The target is interleukin-1 receptor type 2-like isoform X2 from Pelobates, possibly just one domain of it.

Target sequence: MPFISRAPAQPALNKLPAILKPENCTIFTKEGGNFTINCTAESTWRDFNLVYWLANNNFIENEFPDGRVSEGPEKINQTQNVYTVQKSLIFSPTKQEDFNTNFTCVIQDPAGVDVKHIILKKEPAAAKV

Starting minibinder sequence: MKKKKKEFLKKLMKKLLRKLFKALKKVKNKQARRILKRIIKKFEKVMNDEESDFSIEELEAIVIFLMEQLEDFIQ

Modelled complex:
């Protein structure tokens, strides 16, 4: 695979992909509620950009085969020479097992990869707040 | 990095496209299938567009990207 090690040389097309939202973080939410995380990423490649979610480094369907946790449709917008891609992760509803699962949003394009890791934590009960 | 290099890369892309179609037949995960179908569709567009503006460096990056996707989805 001698072609794998070469760096791209295109000025306008060499920008690495980036996840704008979310950051690496913990999100507090209620168990048993509907919940959505939006991953918004940028790429300078019109085509060959991929945004998708993983759970514990596996595809969502492998971890959640019943479809309770699923991806929403891909949304693509263009601003100047940058393509913004949004991919939702949808919980209908959240369950105990979702908390402390490592959810990862990934963007890949021919220039590279970016990832952001999300952990869910339970909100304190309303009586404690 | 001339016509001969582009011709070689395009031949390699055709081979990778055939491998991607074979991988699509084997992969059952719906998320993975959607990703592979999107890659294949765009790859076919690049292969059929003789007026493509892709440089040799861009074609190399696309080839590497496709090899990485094959490795990820076959494994």
């Amino acid at each position: 695979m001698p072609f794998i090690s070469r760096a791209p040389a295109q000025p306008a097309l060499n920008k690495l992909p980036a996840i704008l939202k979310p950051e690496n973080c913990t999100i507090f939410t209620k168990e048993g509620g509907n919940f959505t995380i939006n991953c918004t990423a940028e790429s300078t490649w019109r085509d060959f950009n991929l945004v998708y979610w993983l759970a514990n480094n596996n595809f969502i369907e492998n971890e959640f085969p019943d479809g309770r946790v699923s991806e929403g449709p891909e949304k693509i917008n263009q601003t100047q020479n940058v393509y913004t891609v949004q991919k939702s992760l949808i919980f209908s509803p959240t369950k105990q097992e979702d908390f402390n699962t490592n959810f990862t949003c990934v963007i890949q394009d021919p220039a590279g990869v970016d990832v952001k890791h999300i952990i869910l934590k339970k909100e304190p009960a309303a009586a404690k707040v | 990095m001339k016509k001969k290099k582009k011709e070689f890369l395009k031949k390699l892309m055709k081979k990778l496209l055939r491998k991607l179609f074979k991988a699509l037949k084997k992969v059952k995960n719906k998320q993975a299938r959607r990703i592979l179908k999107r890659i294949i569709k765009k790859f076919e567009k690049v292969m059929n567009d003789e007026e493509s503006d892709f440089s040799i460096e861009e074609l190399e990056a696309i080839v590497i990207f496709l090899m990485e996707q094959l490795e990820d989805f076959i494994q």

All structures here are computer models, and every effect on binding is predicted from them rather than measured.

## Mutant 1

What does I39F, in the binder's second helix, do to the starting design?

Result: Predicted binding is weaker. Binder I39 rests against target L50, and with phenylalanine there the model finds no reliable binding pose. The ring may be too bulky for this spot. The starting design remains the parent, the best design so far and the basis of the next mutant.

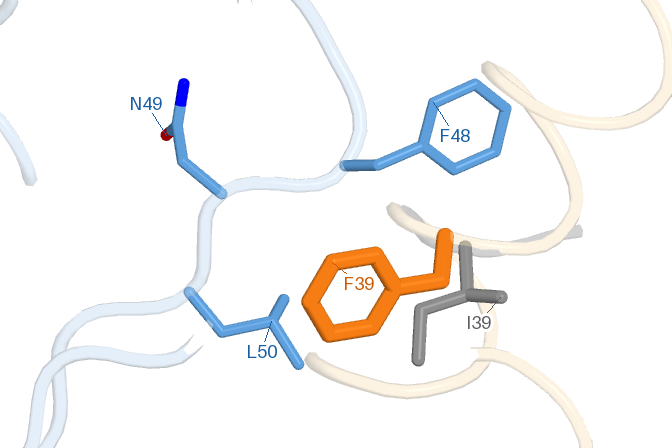
I39F laid onto the parent's pose, with the old side chain gray, the new one orange, and target F48, N49 and L50 blue. The close-ups each come from a single predicted structure, whose polar contacts are dashed; the discussion ignores those that don't recur across predictions.

## Mutant 2

How does the triple swap L12F/N29L/F65M fare?

Result: Computed binding goes down, and the pose becomes uncertain. In the parent, loop residue N29 touches target F59 and hydrogen-bonds to target N62, a bond leucine's side chain cannot make. Binder F65, in helix 3, lies against target F48, L50 and Q108 to P110, while L12, in helix 1, has no steady contact. Either interface swap could be responsible.

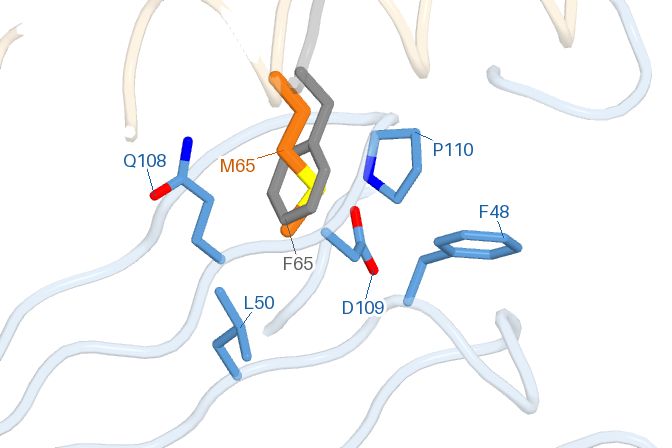
F65M beside target F48, L50, Q108, D109 and P110.

## Mutant 3

What happens when Q31E puts a negative charge in helix 2?

Result: The swap is predicted to be harmful, leaving no dependable pose. Binder Q31 hydrogen-bonds to target E71 and to the backbone of target W53 and I60. Glutamate lacks the amide's hydrogen-bond donor and is probably repelled by target E61 and E71.

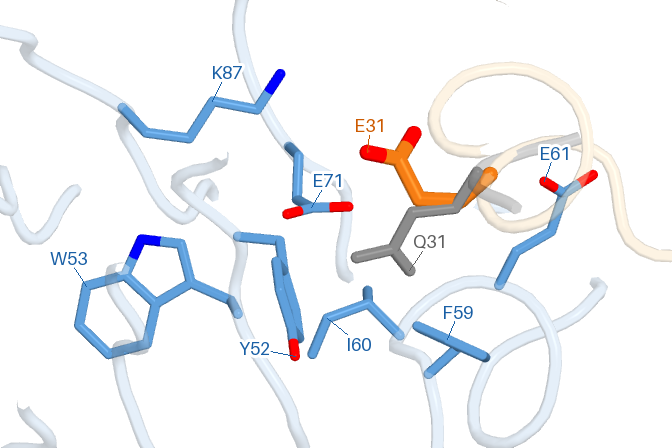
Q31E among target W53, F59, I60, E61 and E71.

## Mutant 4

Does K42R, exchanging one positive side chain for another in helix 2, matter?

Result: Predicted binding is stronger, and this mutant becomes the parent. K42 touches target D47 and F48 and forms a salt bridge with D47, whereas R42 only lies against D47. Arginine suits an acidic neighbor, but these contacts do not explain the gain.

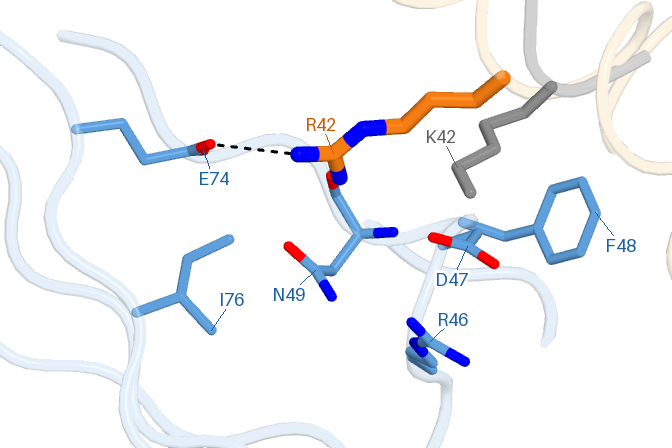
K42R with target R46, D47, F48, N49 and E74.

## Mutant 5

What comes of Q31K/I39F/I62V in the new parent?

Result: Computed binding is about unchanged, so the parent stays. K31 trades glutamine's hydrogen bonds for a salt bridge to target E71, while binder R34 loses its own bridge to E71 and binder K30 lets go of target E61. F39 reaches target F48 as well as L50, and V62, in helix 3, still touches target W45 and F48. Gains and losses may cancel.

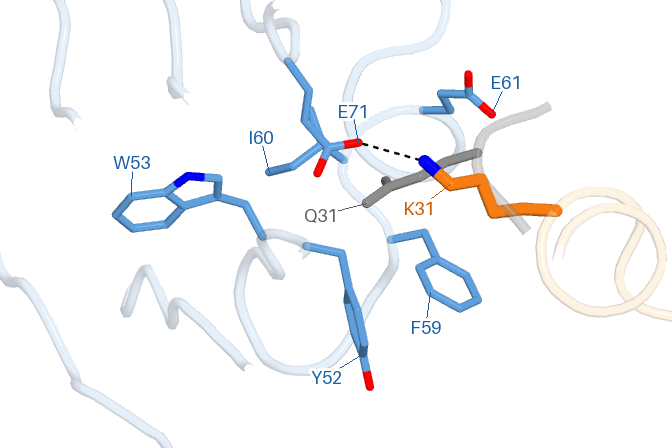
Q31K near target W53, F59, I60, E61 and E71.

## Mutant 6

How does L12V/E58D/F65L, with three smaller side chains, compare with the parent?

Result: The modelled interaction gets weaker, with no convincing pose. In the parent, E58 leans on target W45, F65 covers the patch around target F48, L50 and P110, and L12 makes no lasting contact. Shorter side chains on helix 3 may fail to reach their partners, though no swap is tested alone.

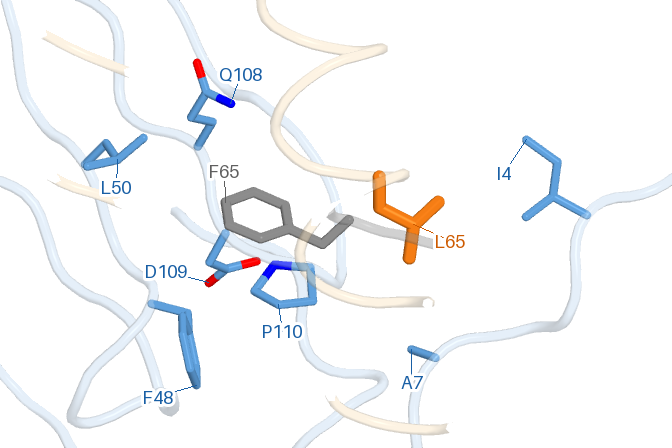
F65L facing target F48, L50, Q108, D109 and P110.

## Mutant 7

What is the effect of L12F/N29D/A61S?

Result: It brings a large predicted loss, and the binder cannot be placed reliably. Aspartate replaces N29, the partner of target F59 and N62, putting negative charge near target E61. Serine makes binder position 61, which touches target W45, more polar. Either could hurt, and L12F might disturb the binder's own fold.

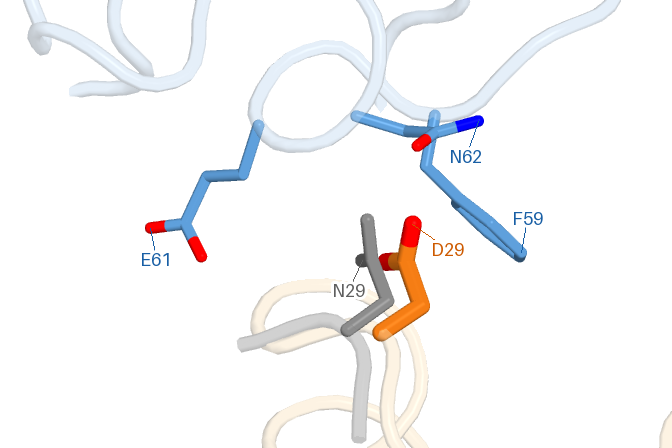
N29D next to target F59, E61 and N62.

## Mutant 8

What follows when E58Q removes a charge from helix 3?

Result: The swap is predicted to be harmless, but brings no clear gain and is not kept. Q58 retains the contact with target W45 and adds one with target L13, suggesting that this position does not need a negative charge.

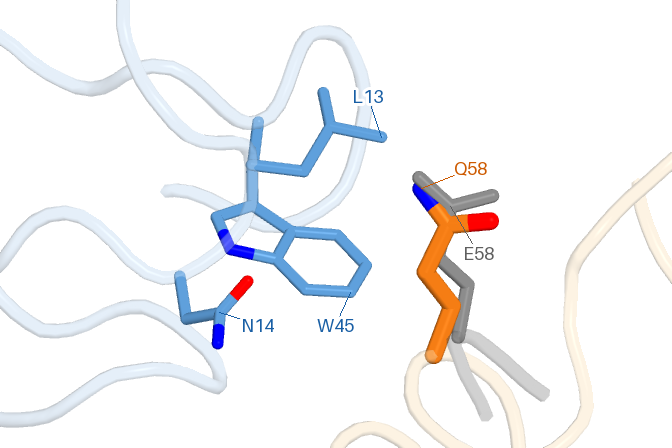
E58Q alongside target L13, N14 and W45.

## Mutant 9

Where does R34G/R42K/F73D take predicted binding?

Result: Computed binding goes down sharply, and no trustworthy pose emerges. Glycine removes binder R34's salt bridges to target E61 and E71 and may loosen helix 2. Aspartate replaces the binder ring that meets target F59, and R42K undoes an earlier gain. All three may contribute.

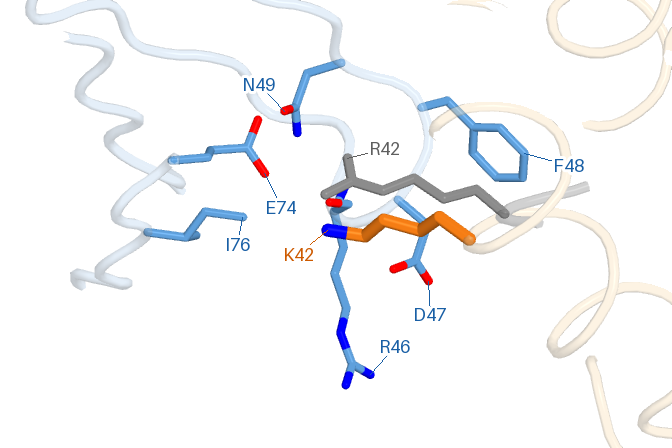
R42K overlaid on the parent's pose, near target D47, F48, N49 and E74.

## Mutant 10

Does E57M, in helix 3, make a difference?

Result: The modelled interaction stays about the same, and the parent is retained. Neither side chain holds a steady contact with the target. A close approach of like charges, binder K45 and target R46, disappears without evident benefit.

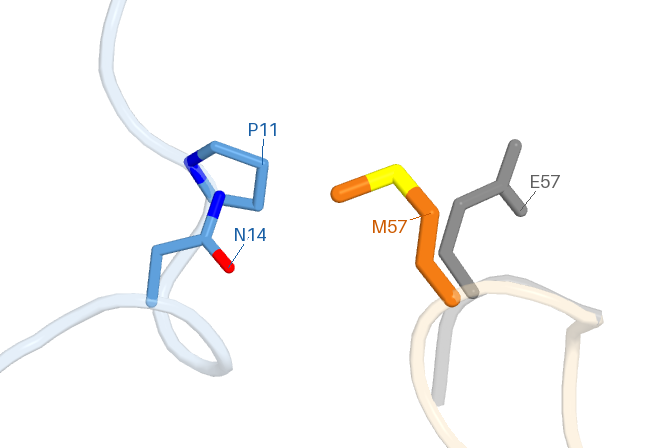
E57M with target P11 and N14.

## Mutant 11

How does the parent respond to Q31E/I39R/A61I?

Result: Predicted binding is much weaker, and the pose is unresolved. Q31E again brings an acid toward target E61 and E71. I39R puts a charge where isoleucine meets the hydrophobic target L50, and A61I adds bulk beside target W45. Each is a plausible mismatch, but their shares are unknown.

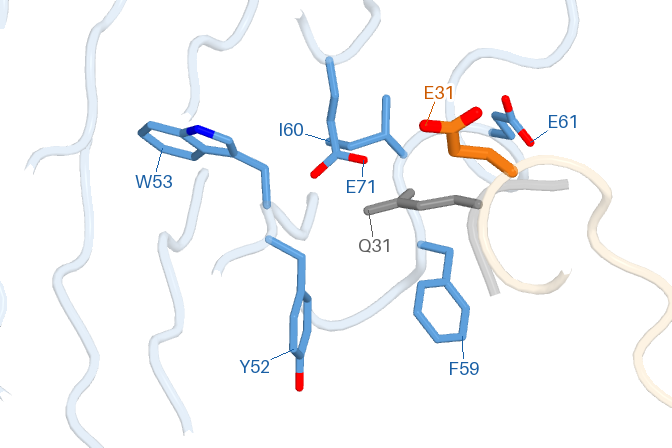
Q31E superimposed on the parent's pose, among target W53, F59, I60, E61 and E71.

## Mutant 12

What does R42K/Q69R/F73A do?

Result: The combination is predicted to be harmful. K42 still touches target D47 and gains a salt bridge to target E74 and a hydrogen bond to the backbone of target N49. R69, like Q69, only grazes the target, while A73 loses phenylalanine's contact with target F59. Losing that ring and R42 may outweigh the new polar bonds.

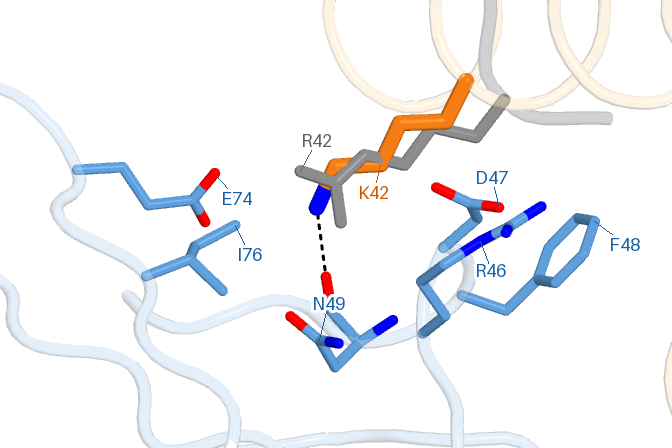
R42K beside target D47, F48, N49 and E74.

## Mutant 13

What happens when I74A trims a side chain at the end of helix 3?

Result: The modelled interaction gets much stronger, making this the new parent. Neither I74 nor A74 steadily touches the target. Neighboring binder F73 gains a contact with target Y52, while binder K30 loses its backbone hydrogen bond to target E61. The smaller residue may let the helix end settle differently, an indirect effect that the contacts only hint at.

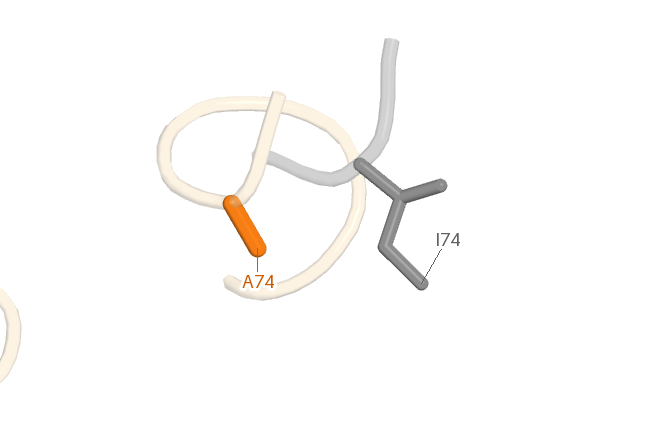
I74A, with no target residue close enough to be drawn.

## Mutant 14

How do three tyrosines, R38Y/E68Y/Q69Y, suit the interface?

Result: The predicted loss is large, with no well-defined pose. The parent's R38 and E68 form salt bridges with target E74 and R6, respectively, and tyrosine can replace neither charge. A third ring may also crowd the place where binder Q69 meets target L50.

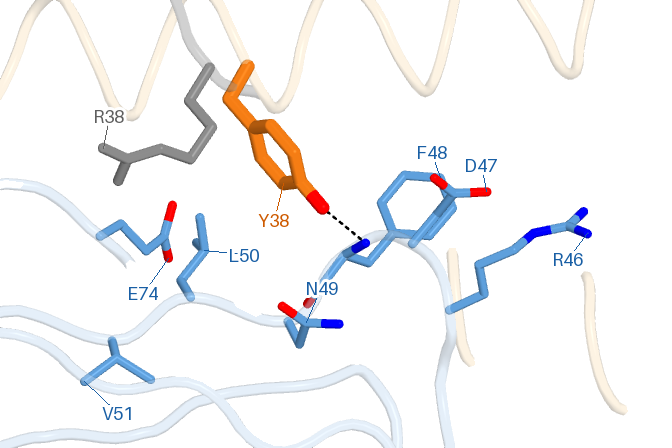
R38Y near target N49, L50, V51 and E74.

## Mutant 15

What does enlarging a helix 2 residue with A32I do?

Result: Computed binding goes down. Both side chains touch target F59, but with isoleucine present, binder N29 loses its contact with that ring. Binder V46 also leaves target D47, although binder K30 and A61 regain contacts. The branched side chain probably alters how the binder sits around F59.

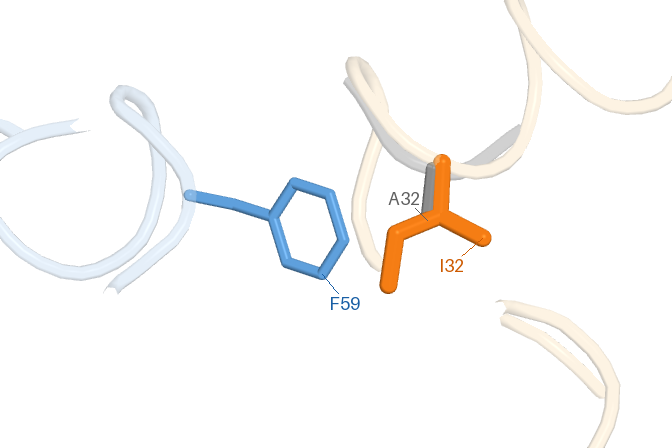
A32I against target F59.

## Mutant 16

How does Q31K/E58Q/D72Q compare with the parent?

Result: Computed binding goes up, and all three swaps pass into the new parent. The pose shifts, with K31 exchanging glutamine's hydrogen bonds for a salt bridge to target E71, despite lying near the positive target K87. Q58 keeps target W45, reaches target P11 and L13, and hydrogen-bonds to P11's backbone. Q72 gives up aspartate's salt bridge to target R6 and only brushes the surface.

Elsewhere, binder R42, F54 and Q69 gain interactions with target F48, P11 and Q108, respectively, while binder K30, R34 and I35 lose some. Since E58Q alone and an earlier combination containing Q31K are both about neutral, no single swap can take the credit.

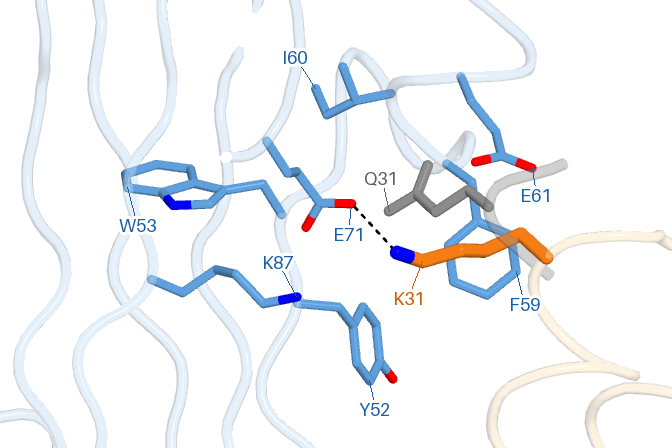
Q31K among target F59, E61, E71 and K87.

## Mutant 17

What does I39F do in this parent?

Result: It is predicted to be very harmful. F39 touches target L50 as isoleucine does, but binder F65 and Q69 both lose contact with L50. The larger ring may hold helix 3 away from that leucine, and a new contact between binder F54 and target W45 does not compensate.

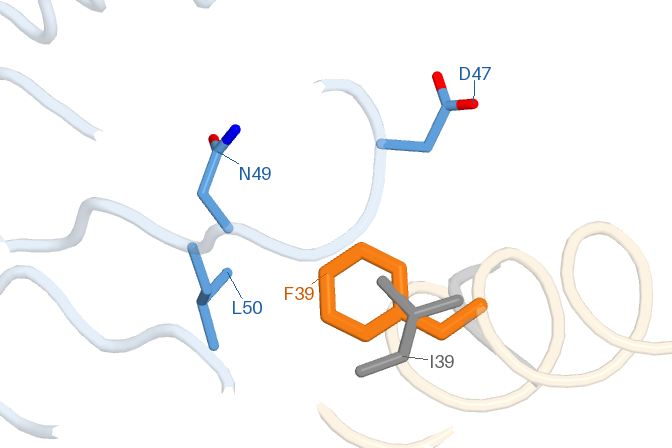
I39F with target D47, N49 and L50.

## Mutant 18

And what of the combination F8R/I39F/I62V?

Result: The modelled interaction gets far weaker. F39 spreads over target F48, N49 and L50, and V62 keeps target W45 and F48. However, binder F65 leaves target L50, and target P11 loses its contact with binder F54 and its hydrogen bond to binder Q58. Position 8, in helix 1, has no steady target contact either way, though arginine might unsettle the fold. Given its effect alone, I39F is a likely contributor.

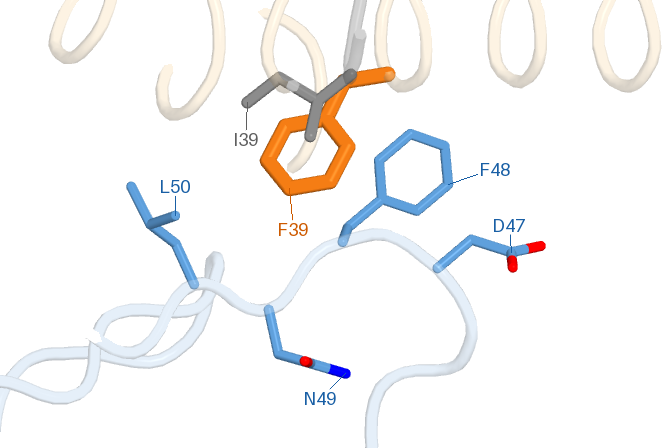
I39F beside target D47, F48, N49 and L50.

## Mutant 19

How does A32I fare now that its neighbor is K31?

Result: Predicted binding is much weaker, so the parent stands. I32 keeps alanine's contact with target F59, but binder N29 again loses that ring, and binder Q69 parts from target L50. New hydrogen bonds from binder Q72 to target Y52 and Q108 do not offset this. Losses in two parents suggest that position 32 has little spare room.

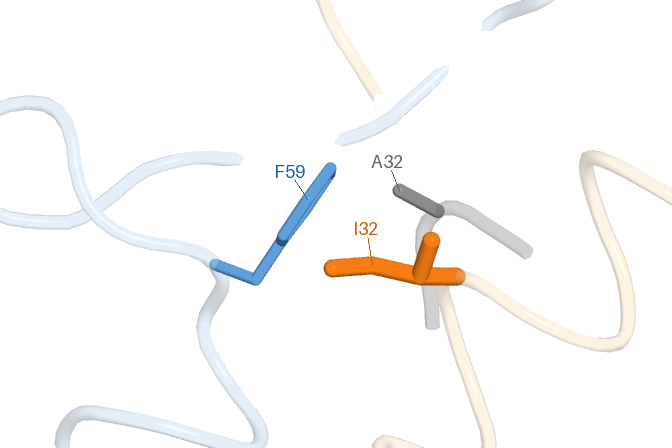
A32I next to target F59.

## What this target wants

The best design overall carries Q31K/K42R/E58Q/D72Q/I74A. Its predicted binding is much stronger than the starting design's, and its interface is modelled with confidence.

Final sequence: MKKKKKEFLKKLMKKLLRKLFKALKKVKNKKARRILKRIIKRFEKVMNDEESDFSIEQLEAIVIFLMEQLEQFAQ

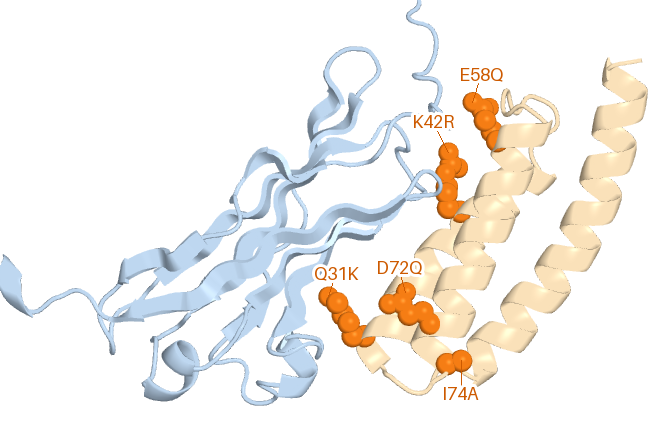
The final complex, with the target pale blue, the binder pale orange, and side chains that differ from the start as orange spheres.

The predictions favor a closely fitted hydrophobic face over target W45, F48 and L50, supplied by binder I39, F43, V46, F54, I62 and F65. Around target F59, they favor a small A32, an aromatic F73 and the amide of N29, which also hydrogen-bonds to target N62. Support for keeping binder N29, F65 and F73 comes from contacts and combined swaps only.

Along helix 2, the models favor positive side chains facing the target's acids: binder K31, R34 and R42 pair with target E71, E61 and D47, respectively, and arginine does better than lysine at 42. On helix 3, neutral Q58 and Q69 provide hydrogen bonds to the target's P11 backbone and Q108. Alanine is strongly preferred to isoleucine at binder position 74, even without a steady target contact.

The predictions argue against an acid at binder position 31, isoleucine at 32, and phenylalanine at 39, which is tolerated in just one combination. They also disfavor combinations that strip the charge from binder R34 or R38. Added bulk or an extra contact is best judged by what it displaces, especially around target L50 and F59.